The surface covered by this antibody Fv was a short helix bearing two phenylalanines, together with the neighbouring loops and a lysine from another helix. It belongs to a PemK/MazF family toxin from a type II toxin-antitoxin system of Faecalibacillus. All structures and binding effects described here were computed, not measured.

Target: MYSICGSVANKYHYCDVFWVDLNNKCTGYYQHKQSGLRPCIIVSNDFNNSFCDLVTIIPVTTKKDNLPQHRSIMLRGRKNYILPEQITTIPKKWLKEKMCHLNDANIQEVKMSMKIQYNL

Starting design: VH: EVQLVQSGAEVKKPGSSVKVSCKASGGNFNDGYISWVRQAPGQGLEWMGGIFPGPGTKNYAQKFQGRVTITADESTSTAYMELSSLRSEDTAVYYCARYDYIDADSDDGGASWGQGTLVTVSS VL: NFMLTQPHSVSESPGKTVTISCTRSSGSIRSNYVYWYQQRPGSAPTTVIYRGSKRPSGVPDRFSGSIDSSSNSASLTISGLKTEDEADYYCQSADLSRQSLVFGGGTKLTVL

Backbone model:
Amino acid sequence: MYSICGSVANKYHYCDVFWVDLNNKCTGYYQHKQSGLRPCIIVSNDFNNSFCDLVTIIPVTTKKDNLPQHRSIMLRGRKNYILPEQITTIPKKWLKEKMCHLNDANIQEVKMSMKIQYNL
Amino acid sequence: EVQLVQSGAEVKKPGSSVKVSCKASGGNFNDGYISWVRQAPGQGLEWMGGIFPGPGTKNYAQKFQGRVTITADESTSTAYMELSSLRSEDTAVYYCARYDYIDADSDDGGASWGQGTLVTVSS
Amino acid sequence: NFMLTQPHSVSESPGKTVTISCTRSSGSIRSNYVYWYQQRPGSAPTTVIYRGSKRPSGVPDRFSGSIDSSSNSASLTISGLKTEDEADYYCQSADLSRQSLVFGGGTKLTVL
């Protein structure tokens, strides 16, 4: 863990990308902790994110497969694939550092990824 | 610290519209939610709707759906609430309030309130 | 929308403690943040509790907020009651299903 979450004012917008420790090691204090962080896209809307302790996320990966719902986006110069089937709801406390906010083109890829996965 | 200054009192005839402004200073206009709440004489607070000025997303109370329009102008840091087809029961003080939607660990102070705008609807 | 029910009025003597309840009619009180507002006559509301139990800067620590899951309610507690605490108090939460804010009916606090 490079920083303890908490006192820095973070804003949680739809299609913000955060580092998230999905291995649930946030309460632990040990050196292996940072290797389990994954980039995740916030997909809950701004009203939800403003008035509730919970957010809904979709992780991304750099590992390519050929599934049509695994749409690609560029994050910090690296191609990532959206994993909409791994949608989950987490406490805001599990969100670590913000990576970025997606541009409009990447937001459309997130929407397309969800449309394919969930028949929307 | 965020300060909200509203437009002045208005007297309106039934059937007309009113547009109340709410100018924010301090803080970042795009980093919150601006809510509109009214209070009829001797009554409680009634939520009307609100807007996220950044993304432009709006929410309306069902009671006011179709009569209320909420907008924001980023260049002037001003939110607007327009209520149409006014009736005498729309006589109230209209407040804006700004919520931060920062993480749960922030010590930011909840909602900041404007001073209120009296709208009187009479023939 | 769910409703937030508050008592219409409460009264208590200076120096004593008062608790104002805010009961949610459906869904869990813990699902969404609860805010408390103080409104003195002729004035705009001000926030005294946000996100269930937090106090804004400048609000005395004799104001406290709590959540009780078993009664599905939030409470505002004011200890060491002062005459300047005489005001109307409103709770507020959010209904995420309707993307709406919900206010309680308000409680008139009288300090005798």
């Amino acid at each position: 863990m490079y920083s303890i979450c908490g006192s820095v004012a973070n804003k949680y917008h739809y299609c913000d990308v955060f580092w998230v420790d999905l291995n649930n090691k946030c309460t632990g204090y040990y050196q292996h902790k940072q290797s389990g962080l994954r980039p995740c896209i916030i997909v809950s809307n701004d009203f939800n994110n403003s008035f509730c302790d919970l957010v809904t996320i979709i992780p991304v990966t750099t590992k390519k497969d050929n599934l049509p719902q695994h749409r690609s986006i560029m994050l910090r110069g690296r191609k990532n694939y959206i994993l909409p089937e791994q949608i989950t709801t987490i406490p805001k406390k599990w969100l670590k550092e913000k990576m970025c906010h997606l541009n409009d083109a990447n937001i459309q890829e997130v929407k397309m990824s969800m449309k394919i996965q969930y028949n929307l | 610290e965020v300060q909200l200054v509203q437009s002045g009192a208005e007297v309106k005839k039934p059937g007309s519209s009113v547009k109340v402004s709410c100018k924010a200073s301090g803080g970042n206009f795009n980093d919150g939610y601006i809510s509109w709440v009214r209070q009829a004489p001797g009554q409680g607070l009634e939520w009307m709707g609100g807007i996220f000025p950044g993304p432009g997303t709006k929410n309306y109370a069902q009671k006011f759906q179709g009569r209320v329009t909420i907008t924001a102008d980023e260049s002037t840091s001003t939110a607007y609430m327009e209520l149409s087809s006014l009736r005498s029961e729309d006589t109230a003080v209209y407040y804006c309030a700004r919520y931060d939607y920062i993480d749960a660990d922030s010590d930011d102070g909840g909602a900041s309130w404007g001073q209120g705008t009296l709208v009187t609807v009479s023939s | 929308n769910f409703m937030l029910t508050q008592p219409h009025s409460v009264s208590e003597s200076p120096g004593k403690t008062v608790t104002i309840s805010c009961t949610r009619s459906s869904g869990s009180i813990r699902s969404n943040y609860v805010y408390w507002y103080q409104q003195r006559p002729g004035s705009a509301p001000t926030t005294v509790i946000y996100r269930g139990s937090k106090r804004p800067s400048g609000v005395p620590d004799r104001f406290s907020g709590s959540i009780d899951s078993s009664s599905n309610s939030a409470s505002l507690t004011i200890s060491g009651l002062k005459t300047e605490d005489e005001a109307d108090y409103y709770c507020q939460s959010a209904d995420l299903s309707r993307q709406s804010l919900v206010f309680g009916g308000g409680t008139k606090l009288t300090v005798l």

H: and L: mark the binder's heavy and light chains, each numbered sequentially, and target residues carry no prefix. At the start, H:Y33, H:F52, H:Y99 and CDR-L3 surrounded the helix at F47 and F51. L:Y33 lay at its end, and CDR-H3 reached the N10–H13 loop.

Trial 1 combined H:Y101M and H:I102G in CDR-H3 with L:L96I in CDR-L3. The tyrosine had rested on H13 and S50, the isoleucine had grazed N10, K11 and K92, and the leucine had covered F47, N48 and C52. The set was predicted to be beneficial and became the current lead. H:M101 kept H13, H:G102 stayed peripheral, and L:I96 kept F47 and N48. Less bulk may have helped CDR-H3 settle, but the contacts showed no clear gain.

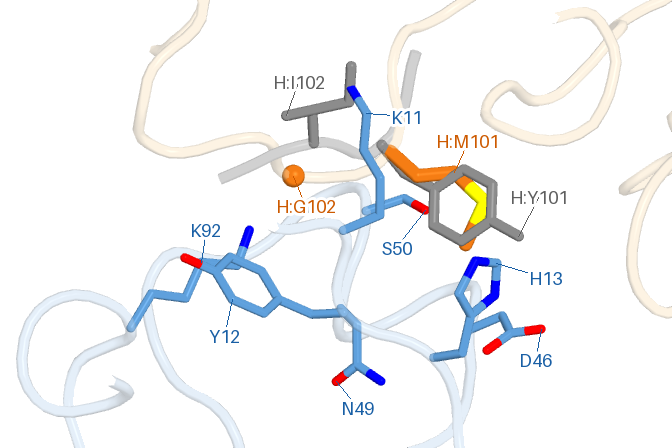
H:Y101M and H:I102G near K11, Y12, H13 and S50, with old side chains gray, new ones orange and target residues blue. These views use one predicted model apiece and draw its polar contacts as dashes; only those that persist from model to model count as bonds in the text.

Trial 2 made H:A104Y, L:S31M and L:Y33A. The first two positions had only brushed Y12 and C52, respectively. L:Y33, in CDR-L1, had lain along S50–D53, hydrogen bonding to D53, K92 and the F51 backbone. These swaps were predicted to be deleterious. H:Y104 reached D53 and K92, and L:M31 met L54 and the D53 backbone, but L:A33 retained only its backbone bond. Losing the tyrosine probably outweighed the additions.

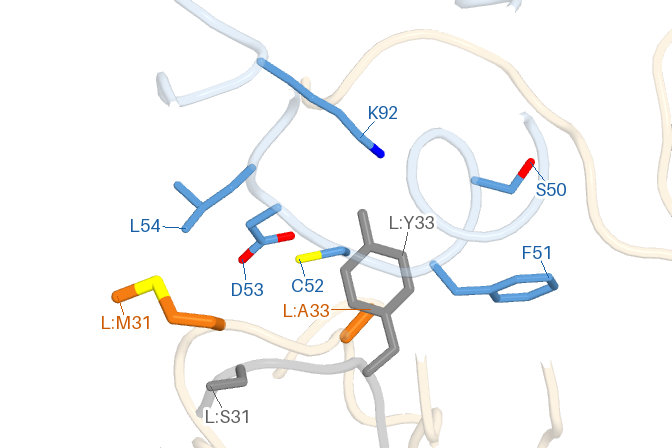
L:Y33A and L:S31M beside S50–L54 and K92.

Trial 3 paired L:Y33M, at that same tyrosine, with L:Q99V, whose glutamine had touched F47. The predicted effect was strongly deleterious. Valine still met F47 and H:M101 gained S50, while L:M33 touched just F51 and C52. The lost hydrogen bonds were a plausible cause, though the valine may have contributed.

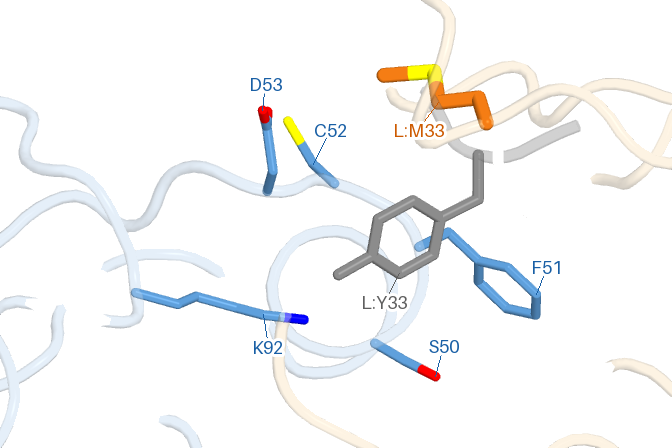
L:Y33M beside S50–D53 and K92.

In trial 4, H:D100E lengthened an aspartate that had scarcely reached K11, and L:N32G removed a side chain skimming F51 and C52. Predicted to be beneficial, the pair joined the current lead. H:E100 formed a salt bridge with K11, presumably through its longer reach. L:G32 remained marginal, but glycine may have let its neighbours adjust: L:Y33 bonded to the C52 backbone and L:I96 gained F51 and C52, while H:N59 slipped off F47. Neither swap was tested alone.

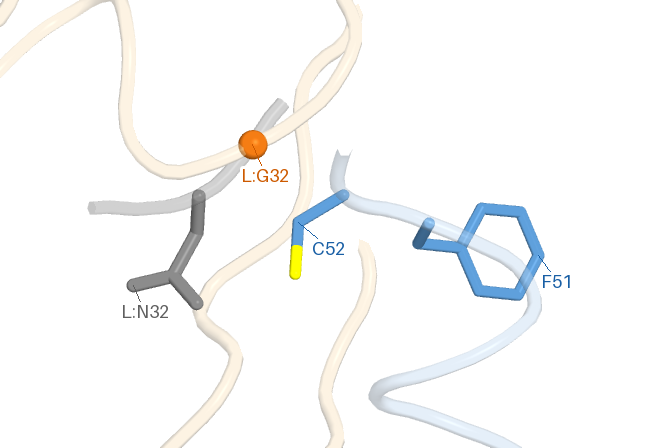
L:N32G next to F51 and C52.

Trial 5 tried L:Y33S by itself, replacing the ring that spanned S50–D53 and bonded to K92. It was predicted to be deleterious. Serine hydrogen bonded to D53 and the F51 backbone but lost S50, C52 and K92, suggesting that a hydroxyl needed the ring's surface and reach.

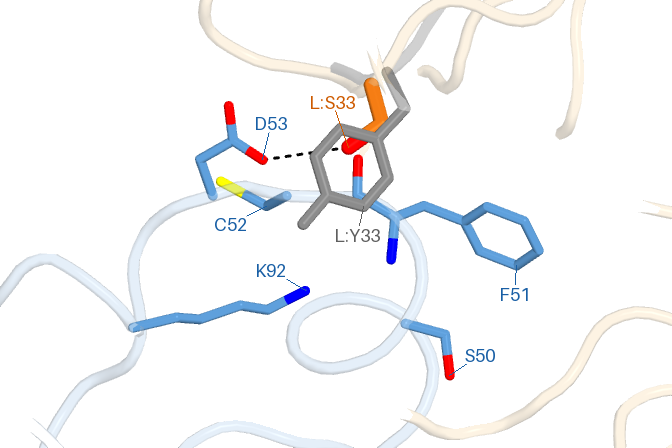
L:Y33S with S50–D53 and K92.

Trial 6 brought together H:Y99F, H:G102A and L:Y33V. H:Y99 had leaned on F51, H:G102 had grazed N10 and K11, and L:Y33 had held the helix end. The combination was predicted to be deleterious. The heavy-chain swaps altered few contacts, whereas valine kept F51 and C52 but gave up S50, D53 and K92, the likeliest cost. L:R51 also came near the similarly charged K92.

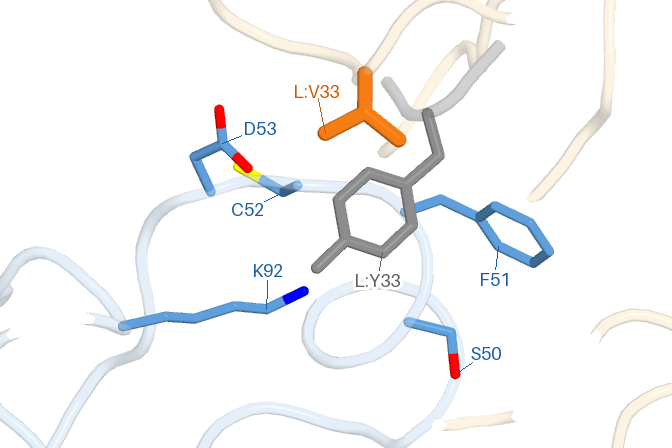
L:Y33V facing S50–D53 and K92.

Trial 7, L:Y33E, put an acid where tyrosine had bonded to D53 and K92. The swap was predicted to be deleterious, despite a salt bridge to K92 and new CDR-H3 contacts with Y12, S50 and K93. Glutamate lost S50 and the hydrogen bonds to C52 and D53, and its charge may have sat poorly beside D53.

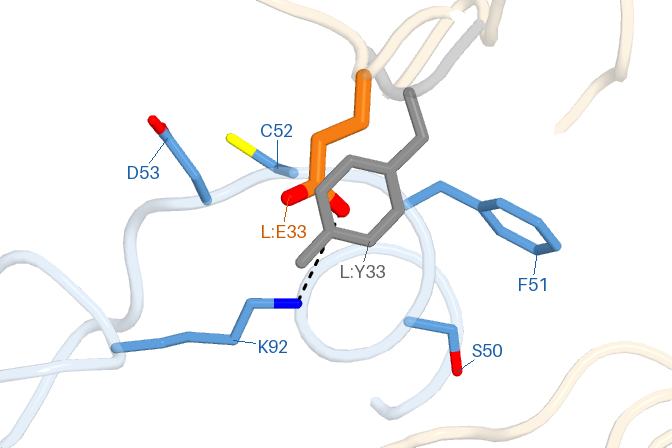
L:Y33E near S50–D53 and K92.

Trial 8 changed the same tyrosine through L:Y33K and added L:I96V, where isoleucine had covered F47, N48, F51 and C52. Together they were predicted to be strongly deleterious. Lysine held only F51 and placed a positive charge near K92, while valine kept only N48. Repulsion and lost hydrophobic contact probably outweighed some heavy-chain gains.

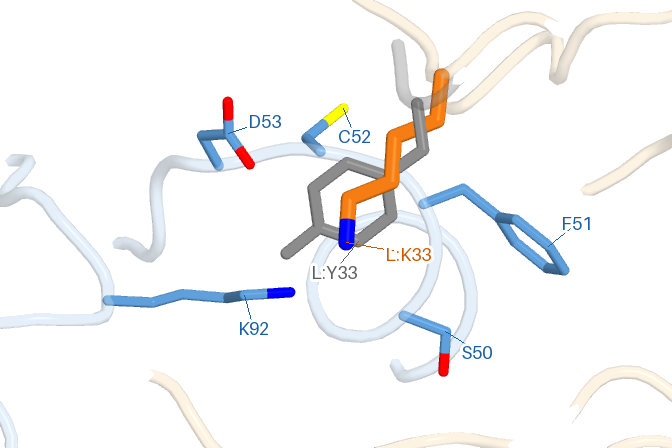
L:Y33K alongside S50–D53 and K92.

Trial 9 combined H:Y33A in CDR-H1 with the reversions H:M101Y and H:G102I. This tyrosine had pressed against F47 and F51, the methionine had met H13 and D46, and the glycine had made little contact. The predicted result was strongly deleterious. None of the new residues did more than graze the target, and L:Y33 lost its bond to C52. Both uncovering the phenylalanines and restoring bulk to CDR-H3 could have mattered.

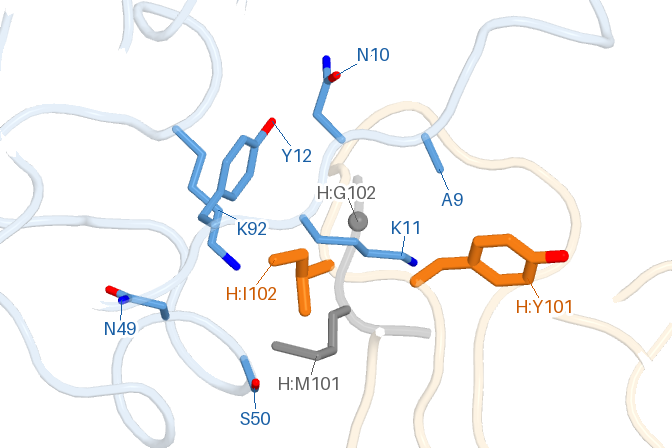
H:M101Y and H:G102I near A9–Y12, N49, S50 and K92.

Trial 10 made H:D103S, replacing an aspartate that had bonded to Y12 and the N10 backbone. This was predicted to be beneficial and entered the current lead. The serine formed a backbone hydrogen bond with K92, the H:G102 backbone bonded to Y12 and S50, and H:A104 settled on N10. A smaller, uncharged residue apparently let the loop seat more closely.

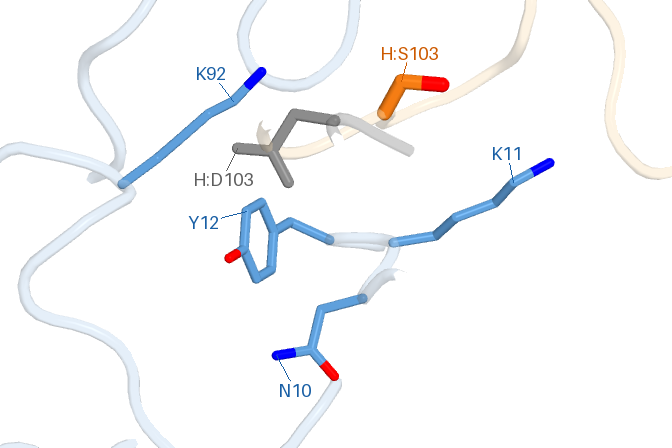
H:D103S with N10, K11, Y12 and K92.

Trial 11 introduced H:Y99F, at a contact with F51, and L:I96F, at one with F47, N48, F51 and C52. The pair was predicted to be deleterious. Both positions kept their partners, so the contacts did not explain the result.

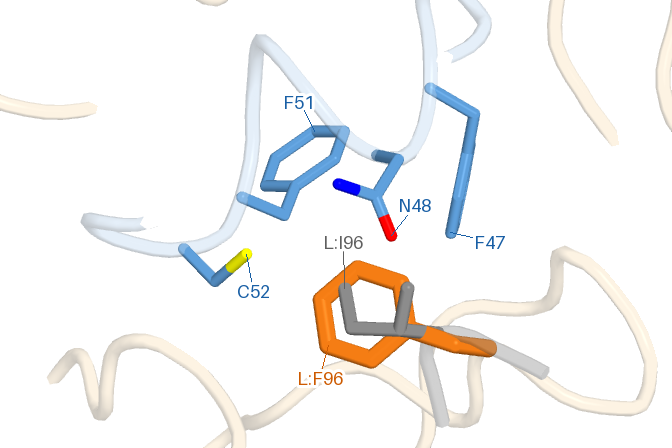
L:I96F against F47, N48, F51 and C52.

In trial 12, H:N59Q extended a CDR-H2 residue that only skimmed F47. It was predicted to be neutral and was not carried forward. Glutamine did reach F47, but perhaps added little to a ring already well covered.

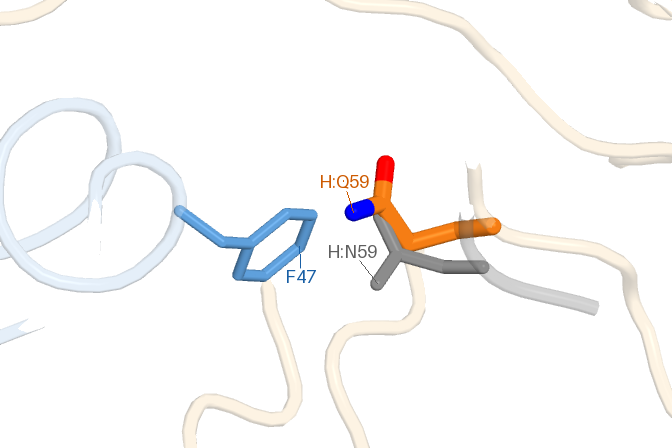
H:N59Q beside F47.

Trial 13, L:A94L, enlarged an alanine tucked against F47 and F51. This single swap was predicted to be strongly deleterious. Leucine touched both rings and H:N59 regained F47, yet L:Y33 lost S50, L:I96 lost F47 and H:A104 loosened from N10. The extra bulk probably wedged the surfaces apart.

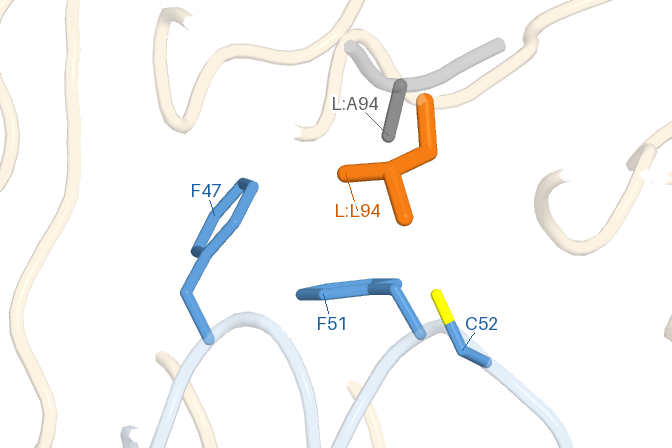
L:A94L with F47, F51 and C52.

Trial 14 made L:Y35V, L:Q99Y and L:L101P, whose old residues had touched F51, F47 and both rings, respectively. The trio was predicted to be strongly deleterious. L:Y99 kept F47 and bonded to N45, but valine and proline both lost F51, and the H:D31 salt bridge to K11 disappeared. Exposing F51 was a likely cost, and proline may also have distorted CDR-L3.

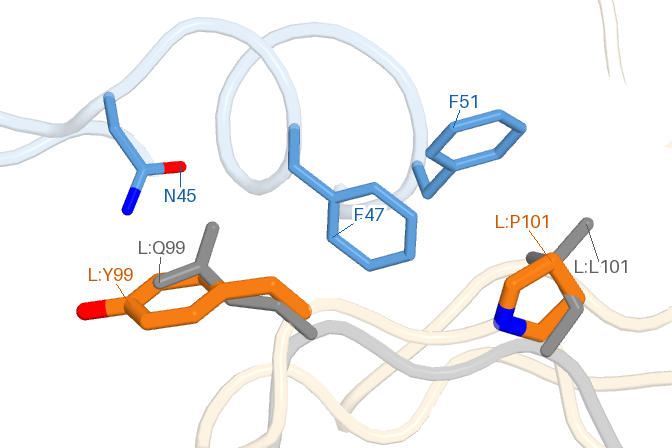
L:Q99Y and L:L101P near N45, F47 and F51.

The best design came from trial 10 and carried H:D100E, H:Y101M, H:I102G, H:D103S, L:N32G and L:L96I. Together these were predicted to be strongly beneficial relative to the start, with a confidently modelled interface.

Final design: VH: EVQLVQSGAEVKKPGSSVKVSCKASGGNFNDGYISWVRQAPGQGLEWMGGIFPGPGTKNYAQKFQGRVTITADESTSTAYMELSSLRSEDTAVYYCARYEMGSADSDDGGASWGQGTLVTVSS VL: NFMLTQPHSVSESPGKTVTISCTRSSGSIRSGYVYWYQQRPGSAPTTVIYRGSKRPSGVPDRFSGSIDSSSNSASLTISGLKTEDEADYYCQSADISRQSLVFGGGTKLTVL

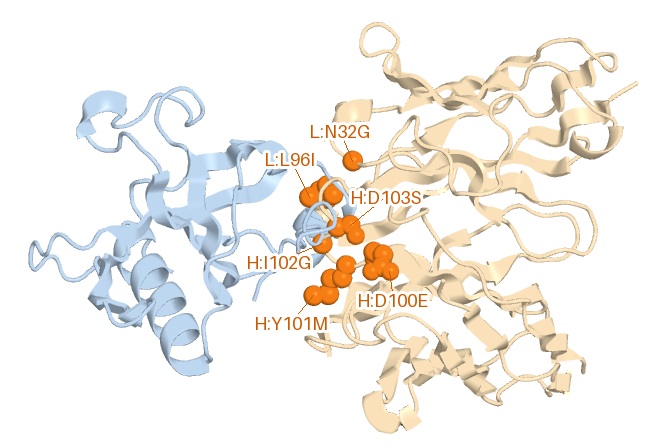
The final complex, with the target pale blue, the binder pale orange and changed side chains as orange spheres.

The predictions favored a snug hydrophobic cradle for F47 and F51: aromatics at H:33, H:52, H:99 and L:35, a small alanine at L:94, isoleucine at L:96 and leucine at L:101. At L:33 they favored tyrosine, which could cover S50–D53 while bonding to D53 and K92. For the N10–H13 loop, they favored acids at H:31 and H:100 facing K11, methionine at H:101, and small residues at H:102 and H:103 that allowed backbone hydrogen bonds. They argued against smaller, aliphatic or charged substitutes at L:33, bulk at L:94, and combinations that stripped cover from the two phenylalanines.